# Nanobody changes against a Pseudomonas Rap1a immunity protein domain

The nanobody covered a surface built from the target's C-terminal tail, a loop from earlier in the chain and the neighbouring helices. That target was a Rap1a immunity protein domain-containing protein from Pseudomonas. All structures and binding effects here were computed, and none was measured.

Target sequence: MIKRIGLIALVSLLSCGQALADGHNLLMACKMIGQKIPTDDYSAFESGLCIGLVQGVRQTLVAYADLLPKEQRICVSPAVNNKDSVRIVVNYLEAHPNQLYLPETTLAIQAHREAFFCK

Starting nanobody: QVKLQQSGGGLVQPGGSLRLSCAASESLSNIINVGWYRQAPGNQRELVATINSRGTTFYADSVKGRFTISRDNAKNTVYLQMNNLEPGDTAVYYCNLFIKTSDKKPALYWGQGTQVTVSS

Predicted complex (target, then binder):
């Protein structure tokens, strides 16, 4: 009984660790935006996940700036649109291939902080 | 308030080089971000390159390795060095500066545009 309970708990812990999409998933989804196939529902869905995540991270960082240390805040030029933000995130991921194992939200935050660093 | 004056465009043959300049009327020490954009006839404006206050750069895939963005704070000028030009680079190029001045929120300023024509 004790050994079977311990095995179940171990498997559950491993499953929790696999719930987060990582930088490989983010890079793949965001690169599809310029390569959408009109009849491919999977590519359209993945493109929407990319735009939604990138926009959501950006807006959250801006909305909660007062709760962040100054060095963690972002300042996004009004000239930068969502398409540009996605391209900037892709450029960051391609420049940091050794970090793609990190959660996709972590990498999106890092990309925004690097690209849109407030002075 | 801040005025931007662009220069350095013109007509060149494929494979040639140009350096675009964007001179600011005020100090560049408070620049958060510099952007270069271009717009060809019949196309939407596209982002070409940016540089932020830390010197982190971004380049569009179409210009990566050929274009270099830079700034010279002593001359209050930002540059776009364009090497190995192609006919597809023909466009009006615009600079912008995203600047925090004194006690005000950041503001975006645009240059007037500079024509670049690459033709054989």

Numbering runs sequentially along each chain, with no antibody scheme. Every change was in the nanobody, and each mutant was built from and compared with the best design so far, initially the starting sequence.

## CDR2 and the surrounding contacts

The first mutant combined N52→G and T56→G in CDR2. N52 had hydrogen-bonded to the backbone of the target's E114 and A115, while T56 had packed against E114 and hydrogen-bonded to it. Computed binding went down sharply, and no reliable pose emerged. Glycine has no side chain to make those bonds and also loosens a loop, so either change could have been responsible.

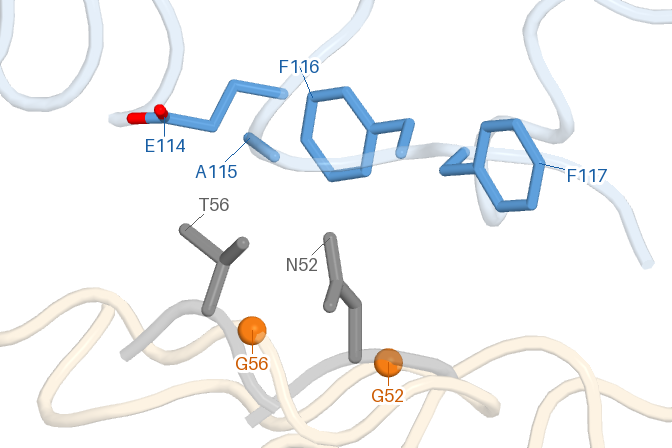
N52→G and T56→G beside the target's E114, A115, F116 and F117, with old side chains in gray, new ones in orange and target residues in blue. Each close-up shows one of several predicted models, with close polar atoms joined by dashes; the description keeps to bonds found in a majority of the models.

Next came R54→K in CDR2 with L108→E in CDR3. R54 had formed a salt bridge with the target's E114 and rested on F117, and L108 had lain against the target's P78 and A79. Predicted affinity decreased greatly, leaving the binding mode uncertain. Lysine keeps the charge but lacks arginine's flat guanidinium group, and glutamate probably suited the nonpolar patch poorly.

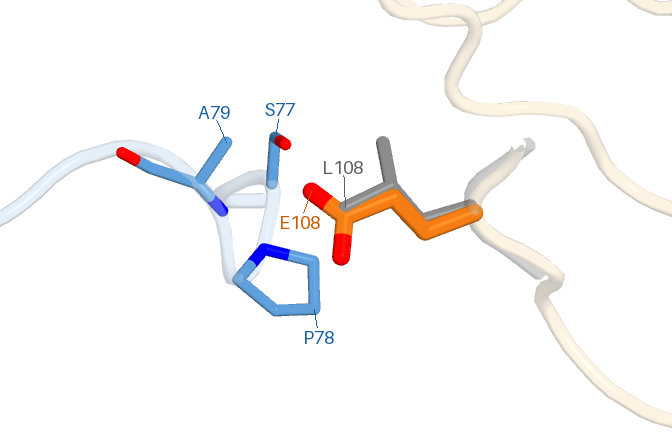
L108→E near the target's S77, P78 and A79, with the mutant laid onto the earlier design's pose.

N30→D in CDR1 was paired with N96→Y in CDR3. The two asparagines had only grazed the target, at K119 and A79 respectively. The modelled interaction got much weaker, with no dependable placement of the nanobody. Such light contacts did not explain the loss, although tyrosine may have been too bulky for the base of CDR3.

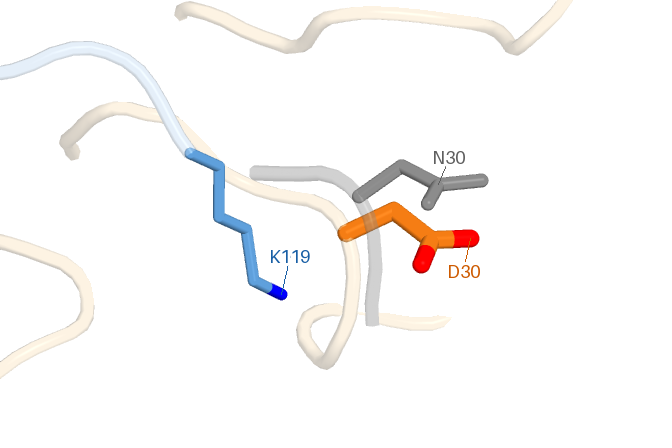
N30→D beside the target's K119.

Another CDR2 mutant carried T57→N and F58→N. T57 had just brushed the target's N91, whereas F58 had spread across R87, I88 and N91 on a target helix. Computed binding fell a long way, and the complex could not be modelled with confidence. Losing the broad phenyl ring seemed the likelier cause, though the two changes were not separated.

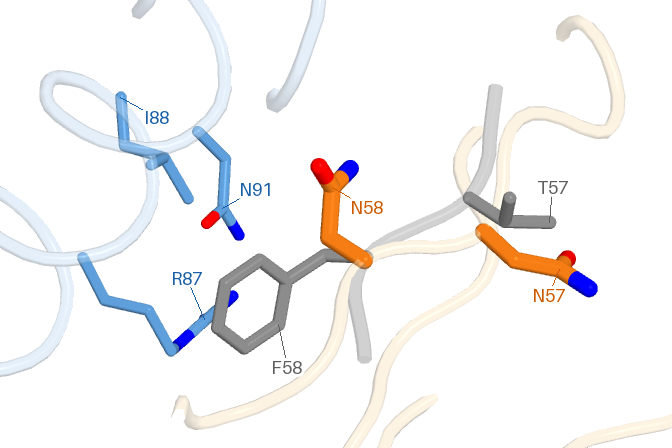
F58→N and T57→N with the target's R87, I88 and N91.

## The aromatic contacts and CDR1

N30→E came together with F98→T in CDR3. N30 had been at the fringe, by the target's K119, and F98 had lain along the target loop at C75, V76, S77 and P78. There was a large decrease in predicted affinity and no trustworthy pose. Threonine probably could not cover that stretch of loop, and any effect of the glutamate remained unknown.

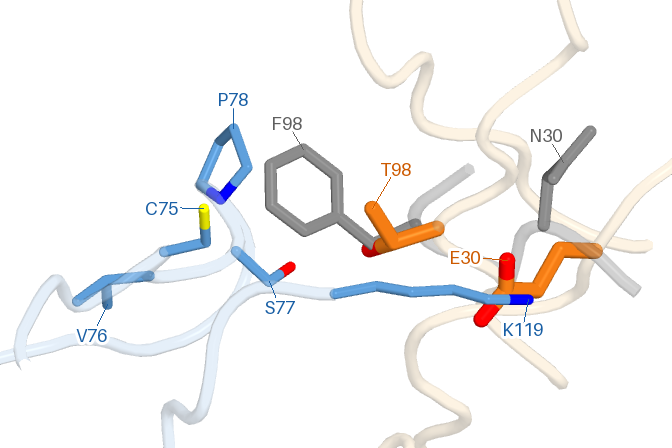
F98→T and N30→E near the target's C75, V76, S77, P78 and K119, with the mutant laid onto the earlier design's pose.

The following mutant joined N52→W to F98→Y, replacing the residue bonded to the target's E114 and A115 backbone and the ring on its C75–P78 loop. The modelled interaction became far weaker, and its geometry was unresolved. Tryptophan may have crowded a spot suited to a small amide. Tyrosine adds only a hydroxyl, but this pairing could not show whether it was tolerated.

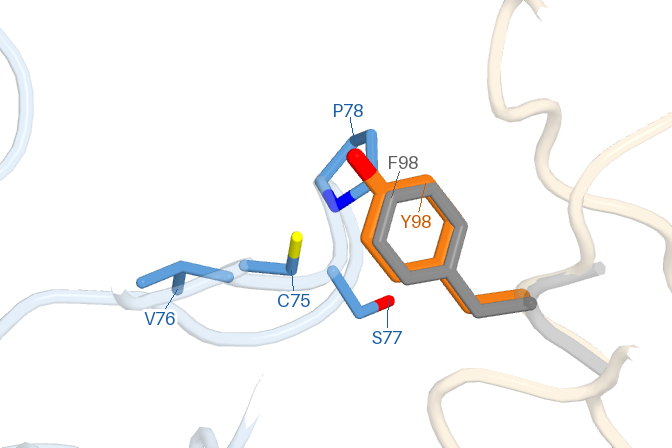
F98→Y by the target's C75, V76, S77 and P78, with the mutant laid onto the earlier design's pose.

I32→V in CDR1 was tried with F58→W. I32 had touched the target's C75, and F58 had covered R87, I88 and N91. Computed binding went down steeply, without a credible docked arrangement. Both changes kept the hydrophobic character, which suggested that size and shape mattered at one or both sites.

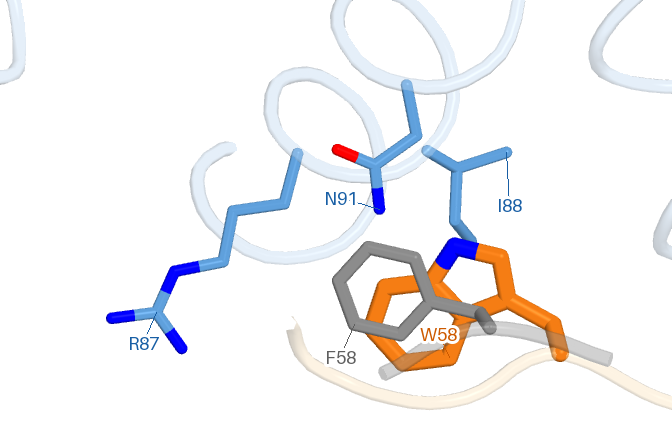
F58→W with the target's R87, I88 and N91.

S29→Y and I32→P both altered CDR1. S29 had made a backbone hydrogen bond to the target's K119, and I32 had supplied the contact with C75. Predicted affinity dropped heavily, and the model settled on no clear pose. Proline restricts the backbone and tyrosine adds considerable bulk, so either might have reshaped the loop.

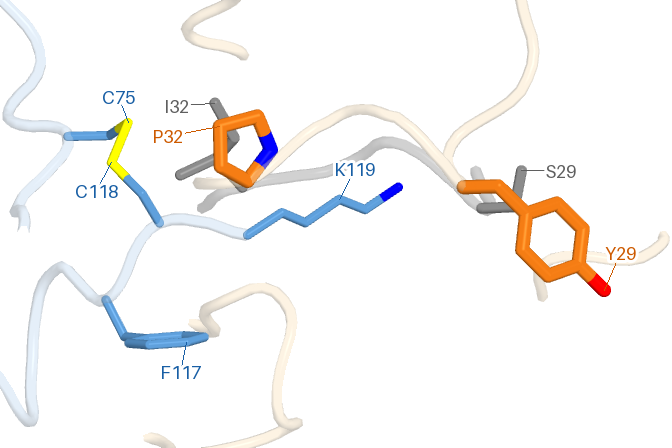
I32→P and S29→Y near the target's C75, F117, C118 and K119.

I32→M then changed the residue on the target's C75 by itself. The modelled interaction got much weaker. Methionine still reached C75, but the nanobody lost both the R54 salt bridge and the T56 hydrogen bond to the target's E114. Isoleucine's particular shape may have helped seat the nanobody so that CDR2 lined up, which would also fit the valine and proline mutants.

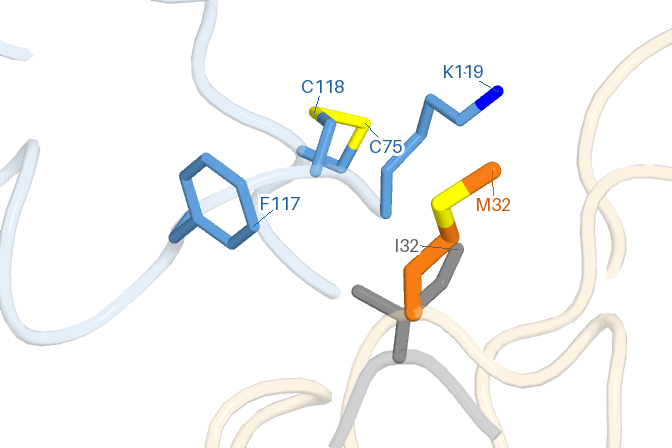
I32→M near the target's C75, F117, C118 and K119.

## CDR3 and the end of CDR1

D103→E lengthened an acidic CDR3 side chain that had no persistent contact with the target. Predicted affinity increased, and this mutant became the best design so far. E103 made no lasting contact either, so the contacts offered no explanation. An indirect effect on the loop's conformation was one possibility.

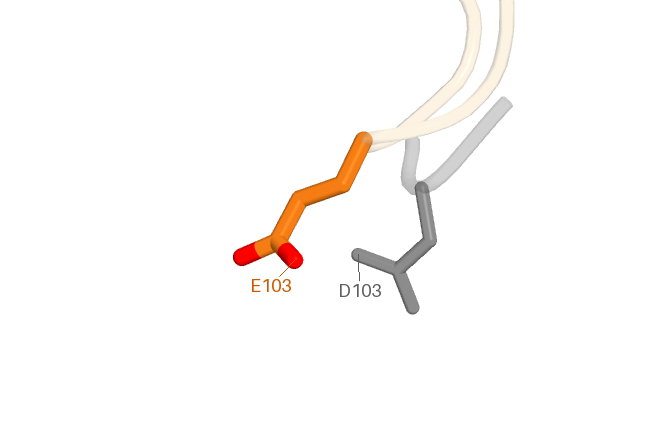
D103→E, with no target residue close enough to be drawn.

On that background, L108→S replaced the leucine lying against the target's P78 and A79. Computed binding went down by a wide margin. Serine kept the P78 contact but not the one with A79. The nanobody's N96 gained a hydrogen bond to the target's S77, while T56 lost its bond to E114 and the framework's K64 lost its bond to N91. Together with the earlier glutamate mutant, this suggested that nonpolar bulk here steadied the wider interface.

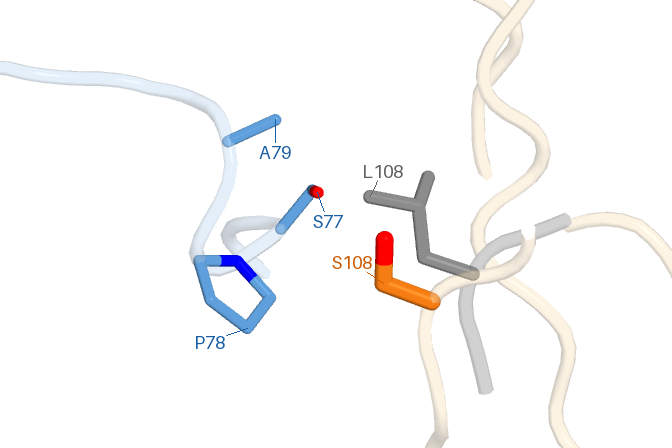
L108→S beside the target's S77, P78 and A79.

N33→M in CDR1 was combined with K105→E in CDR3. N33 had only skimmed the target's A115, and K105 had no regular partner on the target. The modelled interaction got stronger, and both changes were carried forward with E103. M33 now packed against the target's F116, while E105 still had no stable contact. A flexible, nonpolar methionine against an aromatic ring was a plausible source of the gain, but the charge reversal could also have contributed.

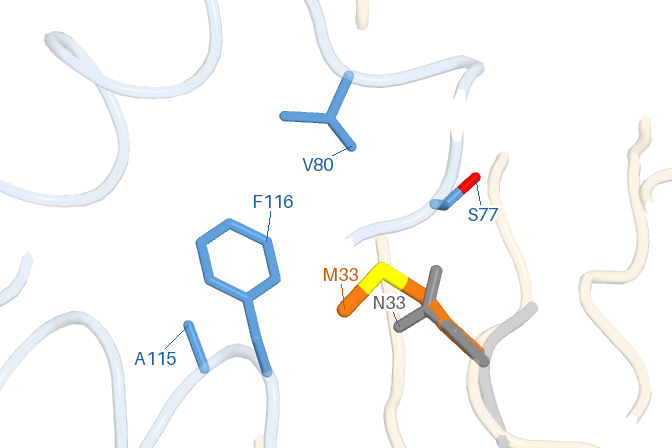
N33→M among the target's S77, V80, A115 and F116.

## CDR2 against the target's helices

T56→N was a single change to the threonine that packed on and hydrogen-bonded to the target's E114. Predicted affinity decreased. Asparagine stayed in contact with E114, but the hydrogen bond disappeared. Being polar was apparently not enough, and threonine's hydroxyl probably sat at a distance and angle that the amide could not match.

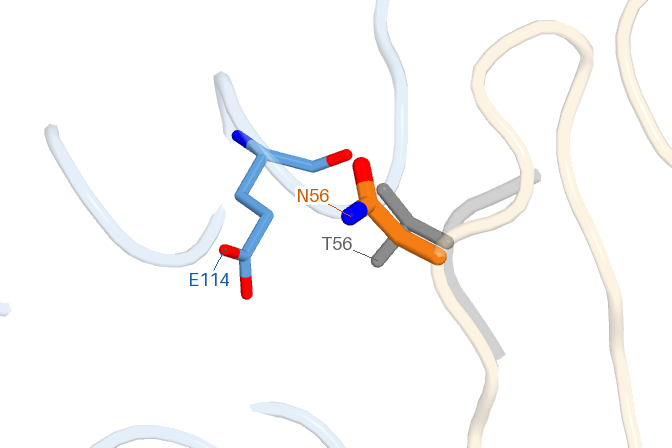
T56→N beside the target's E114.

T56→I was then paired with F98→S, altering that same partner of the target's E114 and the ring along its C75–P78 loop. Computed binding went down drastically, and no convincing pose was found. Isoleucine is branched like threonine but has no hydroxyl, and serine offers little packing surface. Either loss could have accounted for the result.

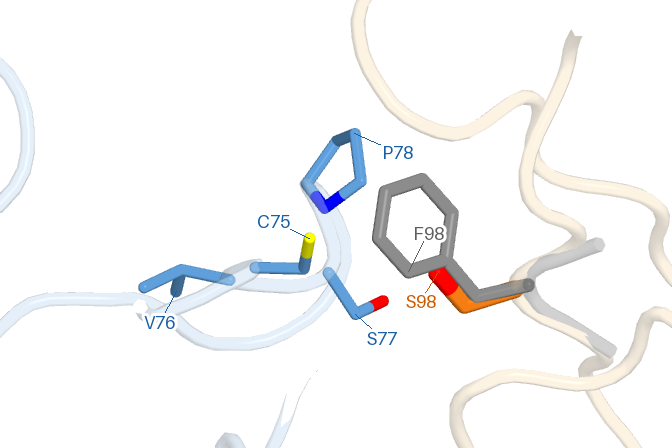
F98→S by the target's C75, V76, S77 and P78, with the mutant laid onto the earlier design's pose.

N52→S came with F58→W. N52 had held the backbone of the target's E114 and A115, and F58 had sat on R87, I88 and N91. The modelled interaction weakened greatly, with the nanobody's placement left in doubt. Serine may have been too short to bridge both backbone sites. Tryptophan at 58 had now appeared in two mutants with much lower predicted affinity, which cast suspicion on it without isolating it.

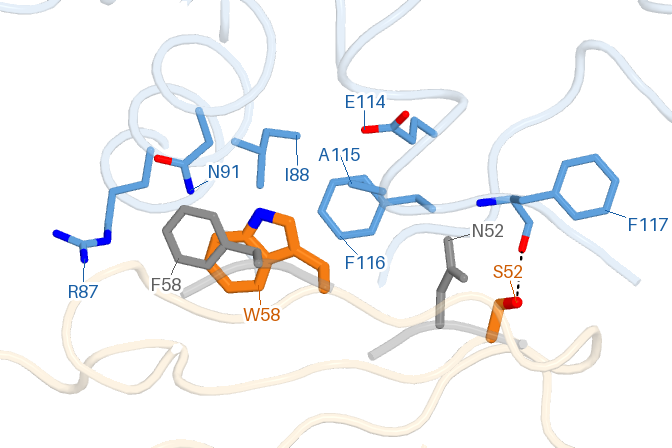
F58→W and N52→S with the target's R87, I88, N91, E114, A115, F116 and F117.

## Around the target's C-terminal tail

K100→E and P106→R changed two CDR3 residues, neither of which had consistently touched the target. Computed binding went up, making this mutant the best design so far, with both changes kept. R106 packed against the target's C75, and E100 lightly touched K119. Arginine's reach may have added contact area, and an acid probably suited a nearby lysine better than another positive charge did. No salt bridge appeared there, however, and neither change was tested alone.

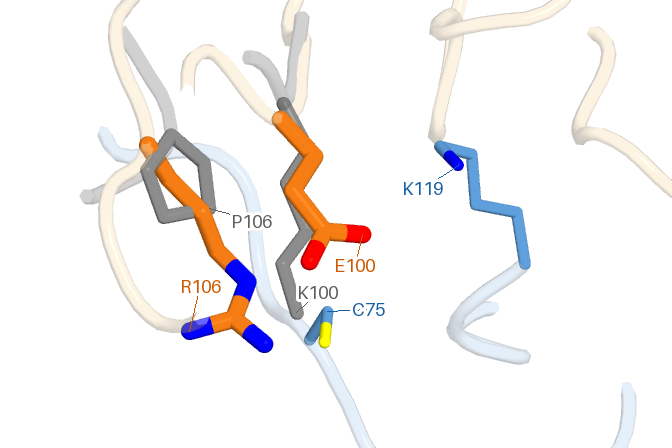
P106→R and K100→E with the target's C75 and K119.

R54→Y swapped out the arginine that paired with the target's E114 and lay on F117. The decrease in predicted affinity was large, and no pose could be assigned reliably. Tyrosine offers a flat surface without a positive charge, whereas the lysine tried earlier offered the charge without the flat group. The site may have needed both, although the lysine had come with a second change.

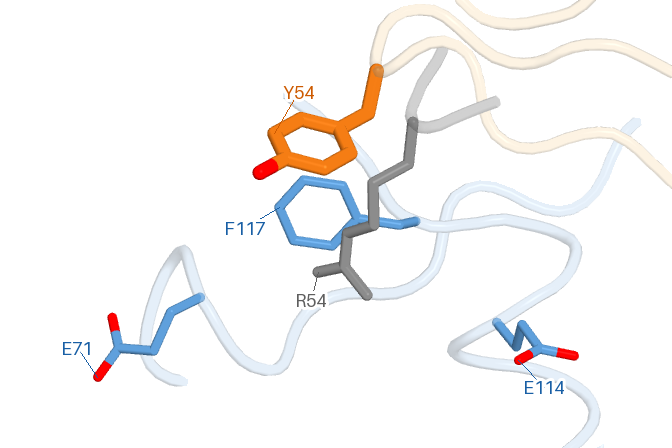
R54→Y near the target's E71, E114 and F117.

I31→L altered a CDR1 residue in marginal contact with the target's K119. Computed binding was essentially unchanged, and the change was not kept. Leucine made the same faint contact, so this edge position seemed indifferent to which of the two isomers it held.

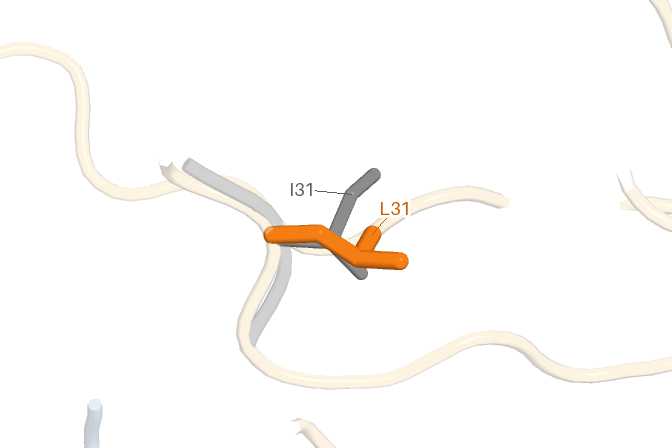
I31→L, with no target residue close enough to be drawn.

## The interface as a whole

The best design overall carried N33→M, K100→E, D103→E, K105→E and P106→R. Its predicted affinity was far higher than that of the starting nanobody, and its interface was modelled with confidence.

Final nanobody: QVKLQQSGGGLVQPGGSLRLSCAASESLSNIIMVGWYRQAPGNQRELVATINSRGTTFYADSVKGRFTISRDNAKNTVYLQMNNLEPGDTAVYYCNLFIETSEKERALYWGQGTQVTVSS

Besides the M33 and R106 contacts, the final model showed I32 reaching the target's C118 and S53 hydrogen-bonding to that residue's backbone. The framework's D61 formed a salt bridge with the target's R87 and a hydrogen bond with Q35. These additions could not be traced to any one change.

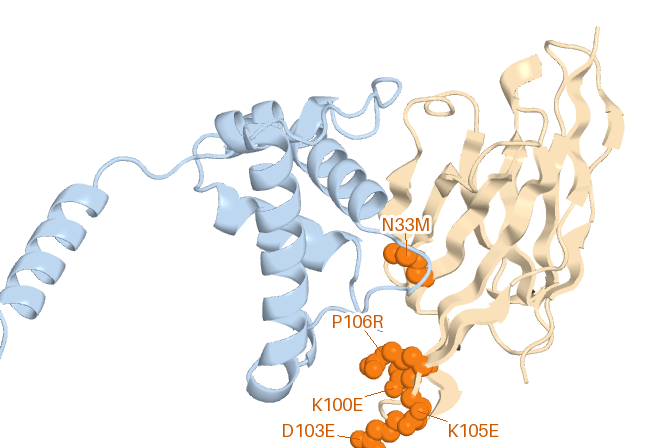
The whole final complex, with the target in pale blue, the nanobody in pale orange and side chains that differ from the start as orange spheres.

Around the target's E114 and A115, the predictions favored a precise polar arrangement in CDR2: an asparagine at 52 for the backbone, an arginine at 54 for the salt bridge and a threonine hydroxyl at 56. Around it they favored closely fitted nonpolar side chains, with I32 on the target's C75, F98 along C75–P78, L108 on P78 and A79, and F58 on the R87, I88 and N91 helix. Single changes supported positions 32, 54, 56 and 108, while the evidence for 52, 58 and 98 came only from pairs. The framework's Y37 and W110 on the target's A79, and L47 on D84, also took part but were never varied.

The predicted gains came from positions that had made little or no contact. They favored methionine at 33 facing the target's F116, and a CDR3 with glutamates at 100, 103 and 105 and arginine at 106, although only E103 was tested alone. The predictions argued against removing CDR2's bonds to the target's E114, putting small or polar residues on the nonpolar contacts, and assuming that a chemically similar side chain would fit an already well-packed site.